Point mutations in a nanobody against pyrimidine/purine nucleoside phosphorylase

Target, from Geotalea uraniireducens: MSEFKNVTIIREANVYFNGGVTSRTIIFDSGCKKTLGVMMPGDYEFNTGSAELMEILSGDLDVLLPGADSWQTIKGGESFDVPANAAFKLKVKSLTDYCCSFLD

Starting nanobody, numbered sequentially: EVQLVESGGGLVQPGGSLRLSCAASGFTFSSYFMSWVRQAPGKGLEWIGRISPSGITDYNPSLKSLVTISRDNSKNTLYLQMNSLRAEDTATYYCAKEGPGTFLASPYDLDNLYWGQGTTVTVSS

The two are predicted to dock like this:
């Protein structure tokens, strides 16, 4: 089990797709931000400002990254990068727990 | 320069329907999430919903049964279909382009939107 210590948590949840994707924002002393979230099975699309690292803590999904010709399968313990200013699609196959890091 | 021009507003009777349009220019429309927001006279801003580049929609739960958002990427146009309109739906309706960083922003964070000029809908008998 991993943990974050001595962080600020924004109390209000981020809610997308009527609860299909939810998260909480974590702010570190450095000013860096991450989100900890859960995705229900479903099809989703998001866009980025900053580049993002998506770490899948548990679950099973396919991702279609910007410019990719095919979907990539991502399972618990794996991760993927999303470029800045891009859109990506997710096909979440099972309840998925994730951490998103914003790479400025 | 980003430009968003709403049209299709006007006077409509209660129970009526109306379709709003938003012509977009100055950015790659097909690459961005787009939103509709409204402001009733004397009230705060109310987020209606958004649509992804590929057409996946996400609505304010209180309005979901009343509205449908669609887009035509070949015409750089965003649409809002409204049905069964009531007096309380009287408002100025704004087209909006989403800014970057959607995983950081709540869908209810109106500061992350780039706004059009608005079109006024009046629902009265």

Nothing here is measured in the lab, since all structures and effects on binding are computed predictions.

1. With P53Y in CDR2, predicted binding goes down. Neither the starting nanobody nor this mutant is placed reliably on the target, so contacts cannot explain the drop. The starting design remains the parent sequence.

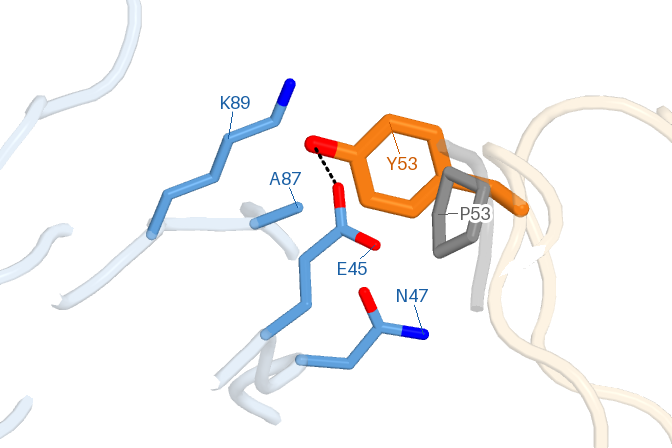
P53Y near target E45, N47, A87 and K89, with the old side chain in gray, the new one in orange and target residues in blue. The close-ups each come from a single predicted structure, whose polar contacts are dashed; some don't hold up in repeat predictions, and the text doesn't count them.

2. Introduced into CDR1 and CDR3, F33Y+E98R is a predicted setback. The binding mode is still uncertain, and the added hydroxyl cannot be judged apart from the charge reversal. Both mutations are dropped.

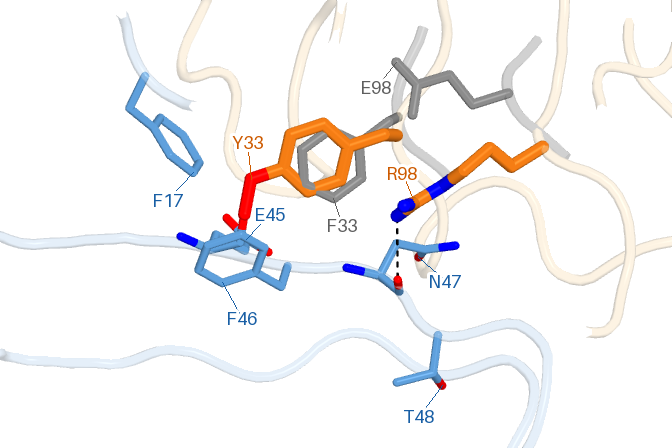
F33Y+E98R with target F17, E45, F46, N47 and T48.

3. Once P100Q+P107Y is in CDR3, expected affinity is lower. Replacing both prolines may loosen the loop, but there is no trustworthy complex to check that against. The parent sequence stays.

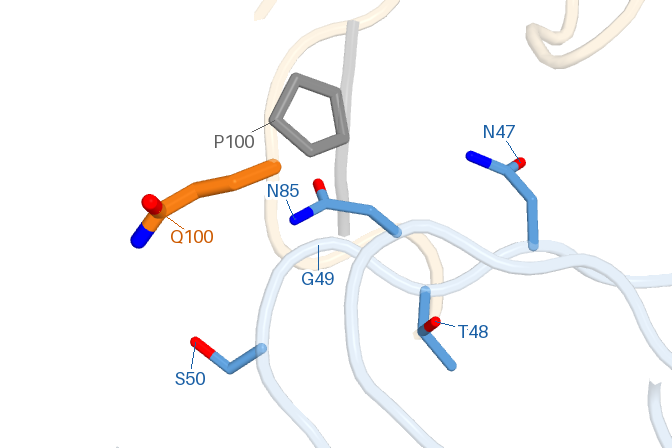
P100Q beside target N47, T48, G49, S50 and N85.

4. In predicted binding, the CDR3 mutant G101N+F103I is slightly improved, and it becomes the parent sequence. A defined interface now appears. Binder N101 hydrogen-bonds with target N47, while I103 nestles against target F46, M54, Y98 and C100 and bonds through its backbone to Y16 and T35. Isoleucine suits that largely hydrophobic patch, though neither mutation can take the credit alone.

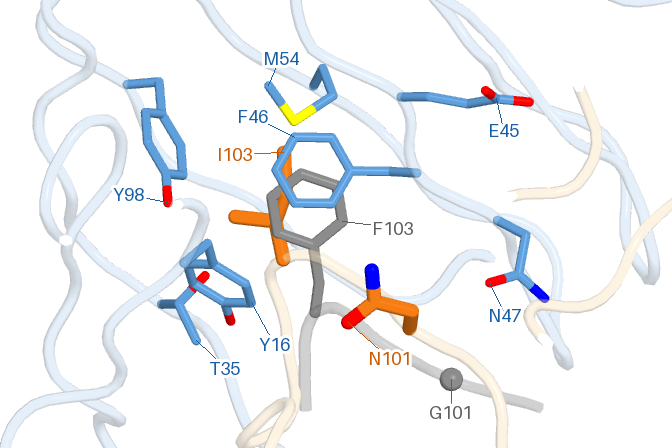
G101N+F103I among target Y16, T35, F46, N47, M54 and Y98.

5. The CDR2 mutant S54R is predicted to bind less tightly than the parent sequence. Binder S54 hydrogen-bonds to target E45 through both backbone and hydroxyl. Arginine looks like a natural partner for glutamate, yet the mutant has no dependable placement, perhaps because this spot needs a short side chain. Serine stays.

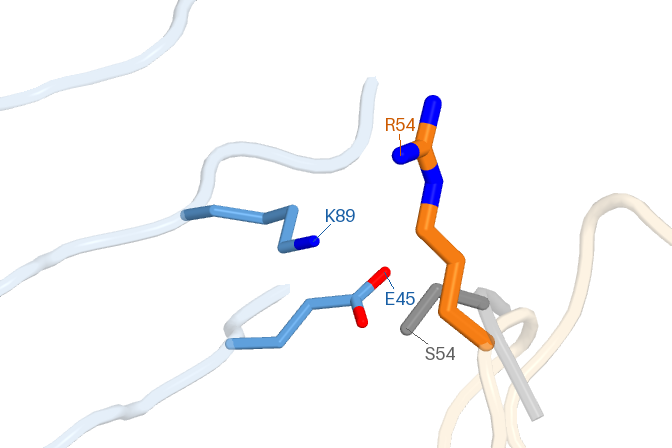
S54R next to target E45 and K89.

6. Changing CDR3 by L104P has essentially no net effect on modelled binding, and it is not kept. Leucine lies against target K34, T35, E52 and C100 through F102, whereas proline meets T25, T35 and F102. Binder T102 and I103 lose backbone bonds to target Y16 as N101 picks one up, so the rearrangement may roughly balance out.

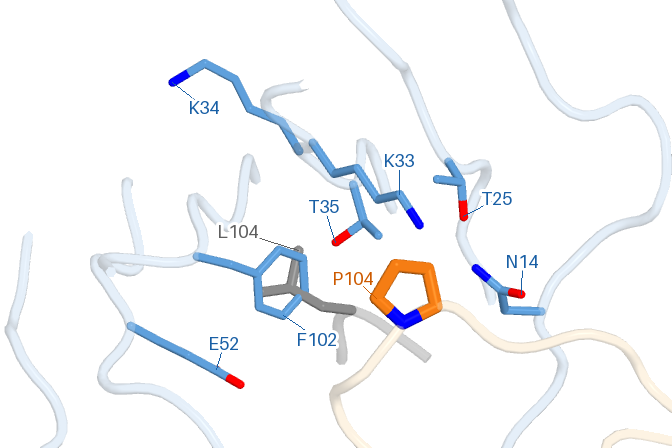
L104P with target T25, K34, T35, E52 and F102.

7. With P100G in CDR3, computed binding goes up slightly, and the mutation is carried forward. Proline rests on target T48 and G49, which glycine only grazes. Elsewhere, binder F33 gains contact with target N47, and I56 and D58 engage target F17, although hydrogen bonds from binder S31 to target N85 and from N101 to N47 disappear. Glycine's flexibility may let the loops settle differently.

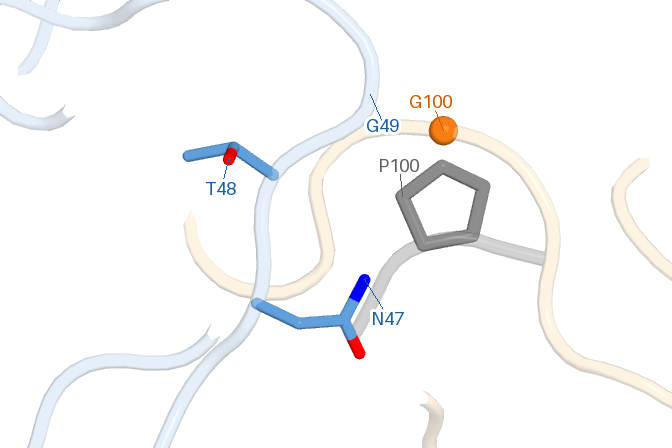
P100G alongside target N47, T48 and G49.

8. Introduced into CDR2, I56L is a predicted improvement and joins the parent sequence. The side chain trades target F17 for target Y44. Both aliphatic residues are the same size, so the gain plausibly comes from shape, with leucine branching farther from the backbone and fitting against the tyrosine.

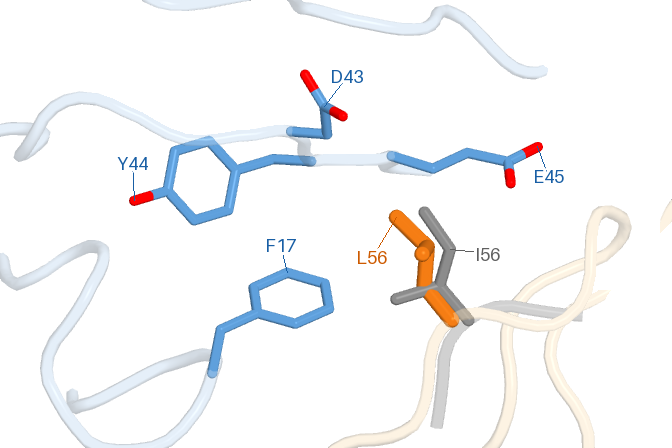
I56L near target F17, D43, Y44 and E45.

9. Once S31Y is in CDR1, expected affinity is lower, so serine stays. The backbone of binder S31 hydrogen-bonds to target N47, while tyrosine merely brushes N47 and N85 through A87. Binder N101 also loses its bond to target G49. New contacts elsewhere with target F17 and N85 apparently do not compensate.

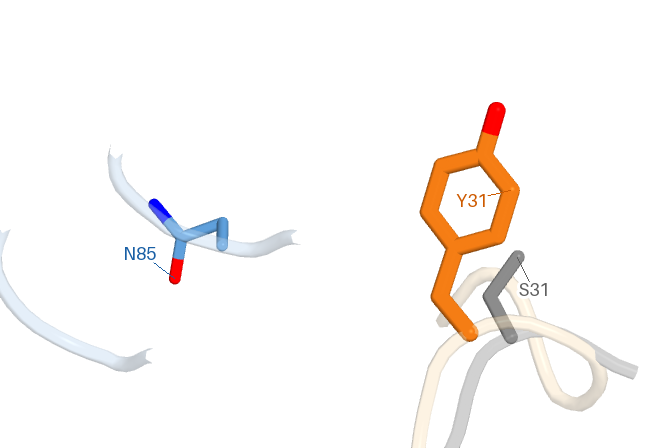
S31Y beside target N85.

10. Binding-wise, the CDR2 mutant L56R is predicted to be severely impaired, and it is discarded. Leucine leans on target Y44, but with arginine the nanobody has no convincing docked position. A long, charged side chain is presumably a poor substitute in this hydrophobic contact.

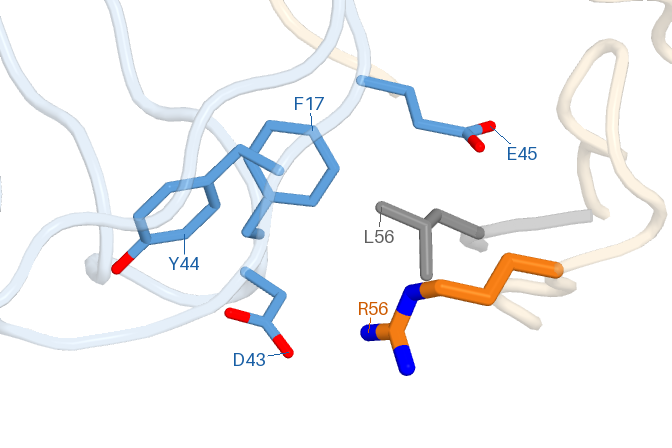
L56R with target F17, D43, Y44 and E45.

11. The CDR3 mutant N101G probably binds less well than the parent sequence, though the prediction leaves some doubt. Asparagine hydrogen-bonds to target E52 and the backbone of G49 and S50, and also touches T48 and F102. Glycine offers only backbone pairing with target N47. Losing that polar network is the likely cost, and N101 is retained.

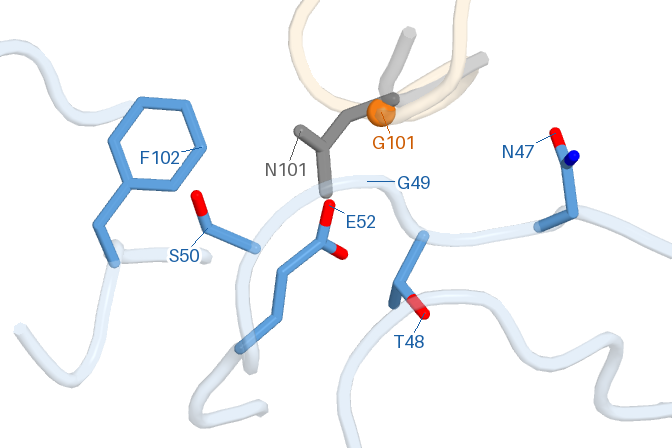
N101G among target N47, T48, G49, S50, E52 and F102.

12. Changing CDR3 by L104N leaves predicted binding about where it is. Leucine contacts target K33 and F102, while asparagine hydrogen-bonds to T35 and sits against C100 and F102. The new bonds may only repay the cost of taking an amide out of water. Leucine stays.

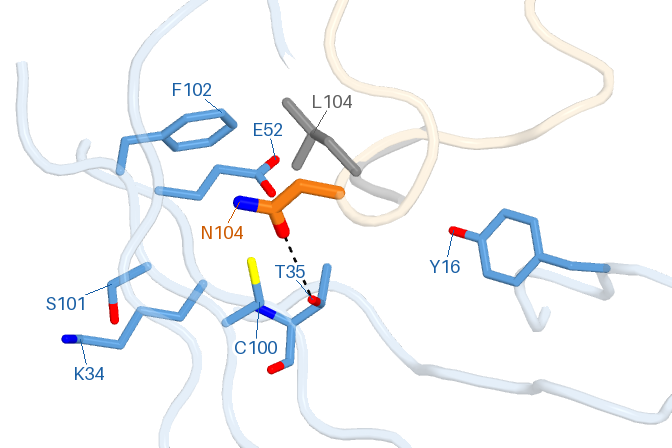
L104N near target K34, T35, C100, S101 and F102.

13. With I103Y in CDR3, modelled binding goes down, and isoleucine is kept. Tyrosine preserves the contacts with target Y16, F46, M54, Y98 and F102 and adds F88 and C100. However, binder N101 loses its hold on target T48 and E52, and F33 its backbone bond to N47. The larger ring may fill the patch at its neighbors' expense.

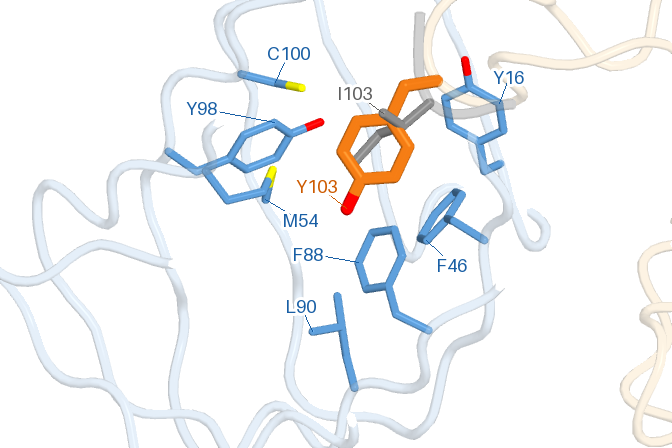
I103Y surrounded by target Y16, F46, M54, F88, Y98 and C100.

14. Introduced into CDR2, S52A is predicted to be roughly neutral and is not adopted. Alanine still touches target E45 but cannot make serine's hydrogen bond, and binder P53 and S54 also lose contacts there. That bond seems dispensable, or is offset as binder L56 reaches target F17 and G100 bonds to N47.

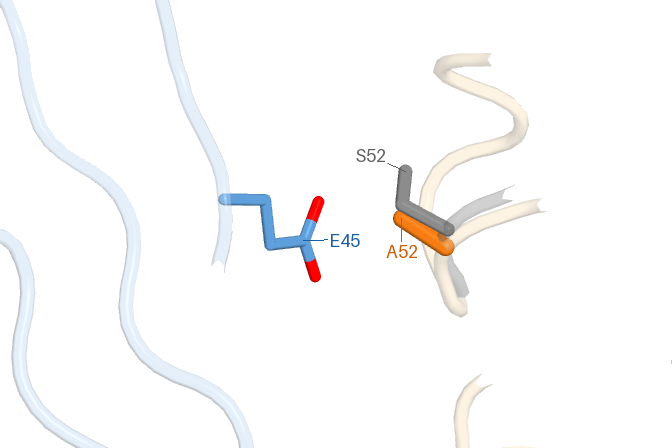
S52A next to target E45.

15. Once L104M is in CDR3, predicted affinity is far higher, making this the parent sequence. Where leucine reaches target K33 and F102, methionine spans K33 through T35 and C100 through F102, adding a backbone hydrogen bond to K33. Its flexible, unbranched side chain probably follows the surface of these strands more closely.

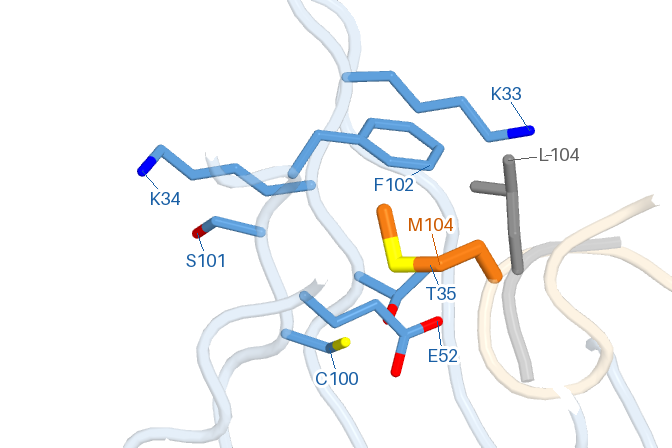
L104M against target K33, K34, T35, C100, S101 and F102.

16. In computed binding, the CDR3 mutant N101D+M104L is greatly impaired, so the parent sequence stands. Aspartate keeps the bonds to target G49 and S50 but puts a negative charge beside E52, which asparagine hydrogen-bonds. Leucine gives up target K34, T35, C100 and S101. Undoing the methionine gain could explain much of the drop, so any cost of charge repulsion is not isolated.

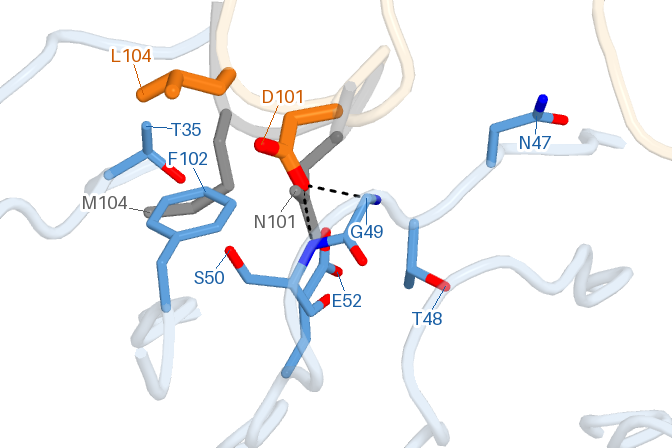
N101D+M104L with target T35, G49, S50, E52 and F102.

The best design overall is mutant 15, which carries I56L+P100G+G101N+F103I+L104M. It has a confidently modelled interface and is predicted to bind far better than the starting nanobody.

Final sequence: EVQLVESGGGLVQPGGSLRLSCAASGFTFSSYFMSWVRQAPGKGLEWIGRISPSGLTDYNPSLKSLVTISRDNSKNTLYLQMNSLRAEDTATYYCAKEGGNTIMASPYDLDNLYWGQGTTVTVSS

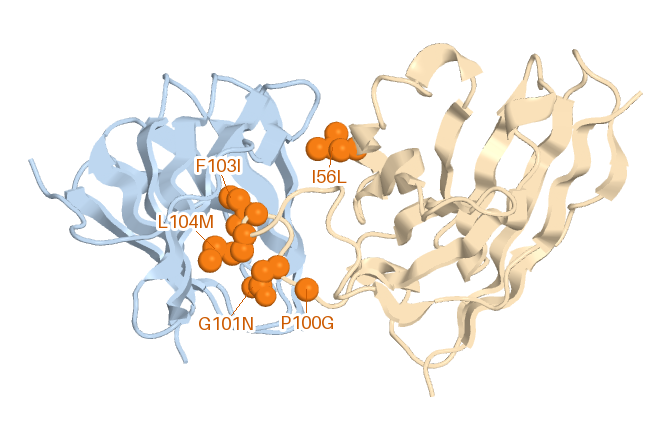
The whole final complex, with the target in pale blue, the binder in pale orange and side chains that differ from the start as orange spheres.

For this target, the predictions favor a CDR3 that combines hydrophobic fit with hydrogen bonding. The clearest preference is methionine at binder position 104, lying across the target strands at K33 to T35 and C100 to F102. Proline and asparagine there only match leucine. Position 103 favors isoleucine over tyrosine against target F46, M54 and Y98. Position 101 probably wants a neutral amide for target G49, S50 and E52, and glycine at 100 helps slightly. Binder T102 and A105 through P107 complete the grip on target N47 and N14 through Y16.

Outside CDR3, the predictions favor leucine at 56 against target Y44 and small residues facing target E45, namely serine at 54 and serine or alanine at 52. Binder F33 covers target E45 through N47, though it is never varied alone. The things to avoid are arginine at 54 or 56, tyrosine at 31, 53 or 103, and probably glycine or a negative charge at 101.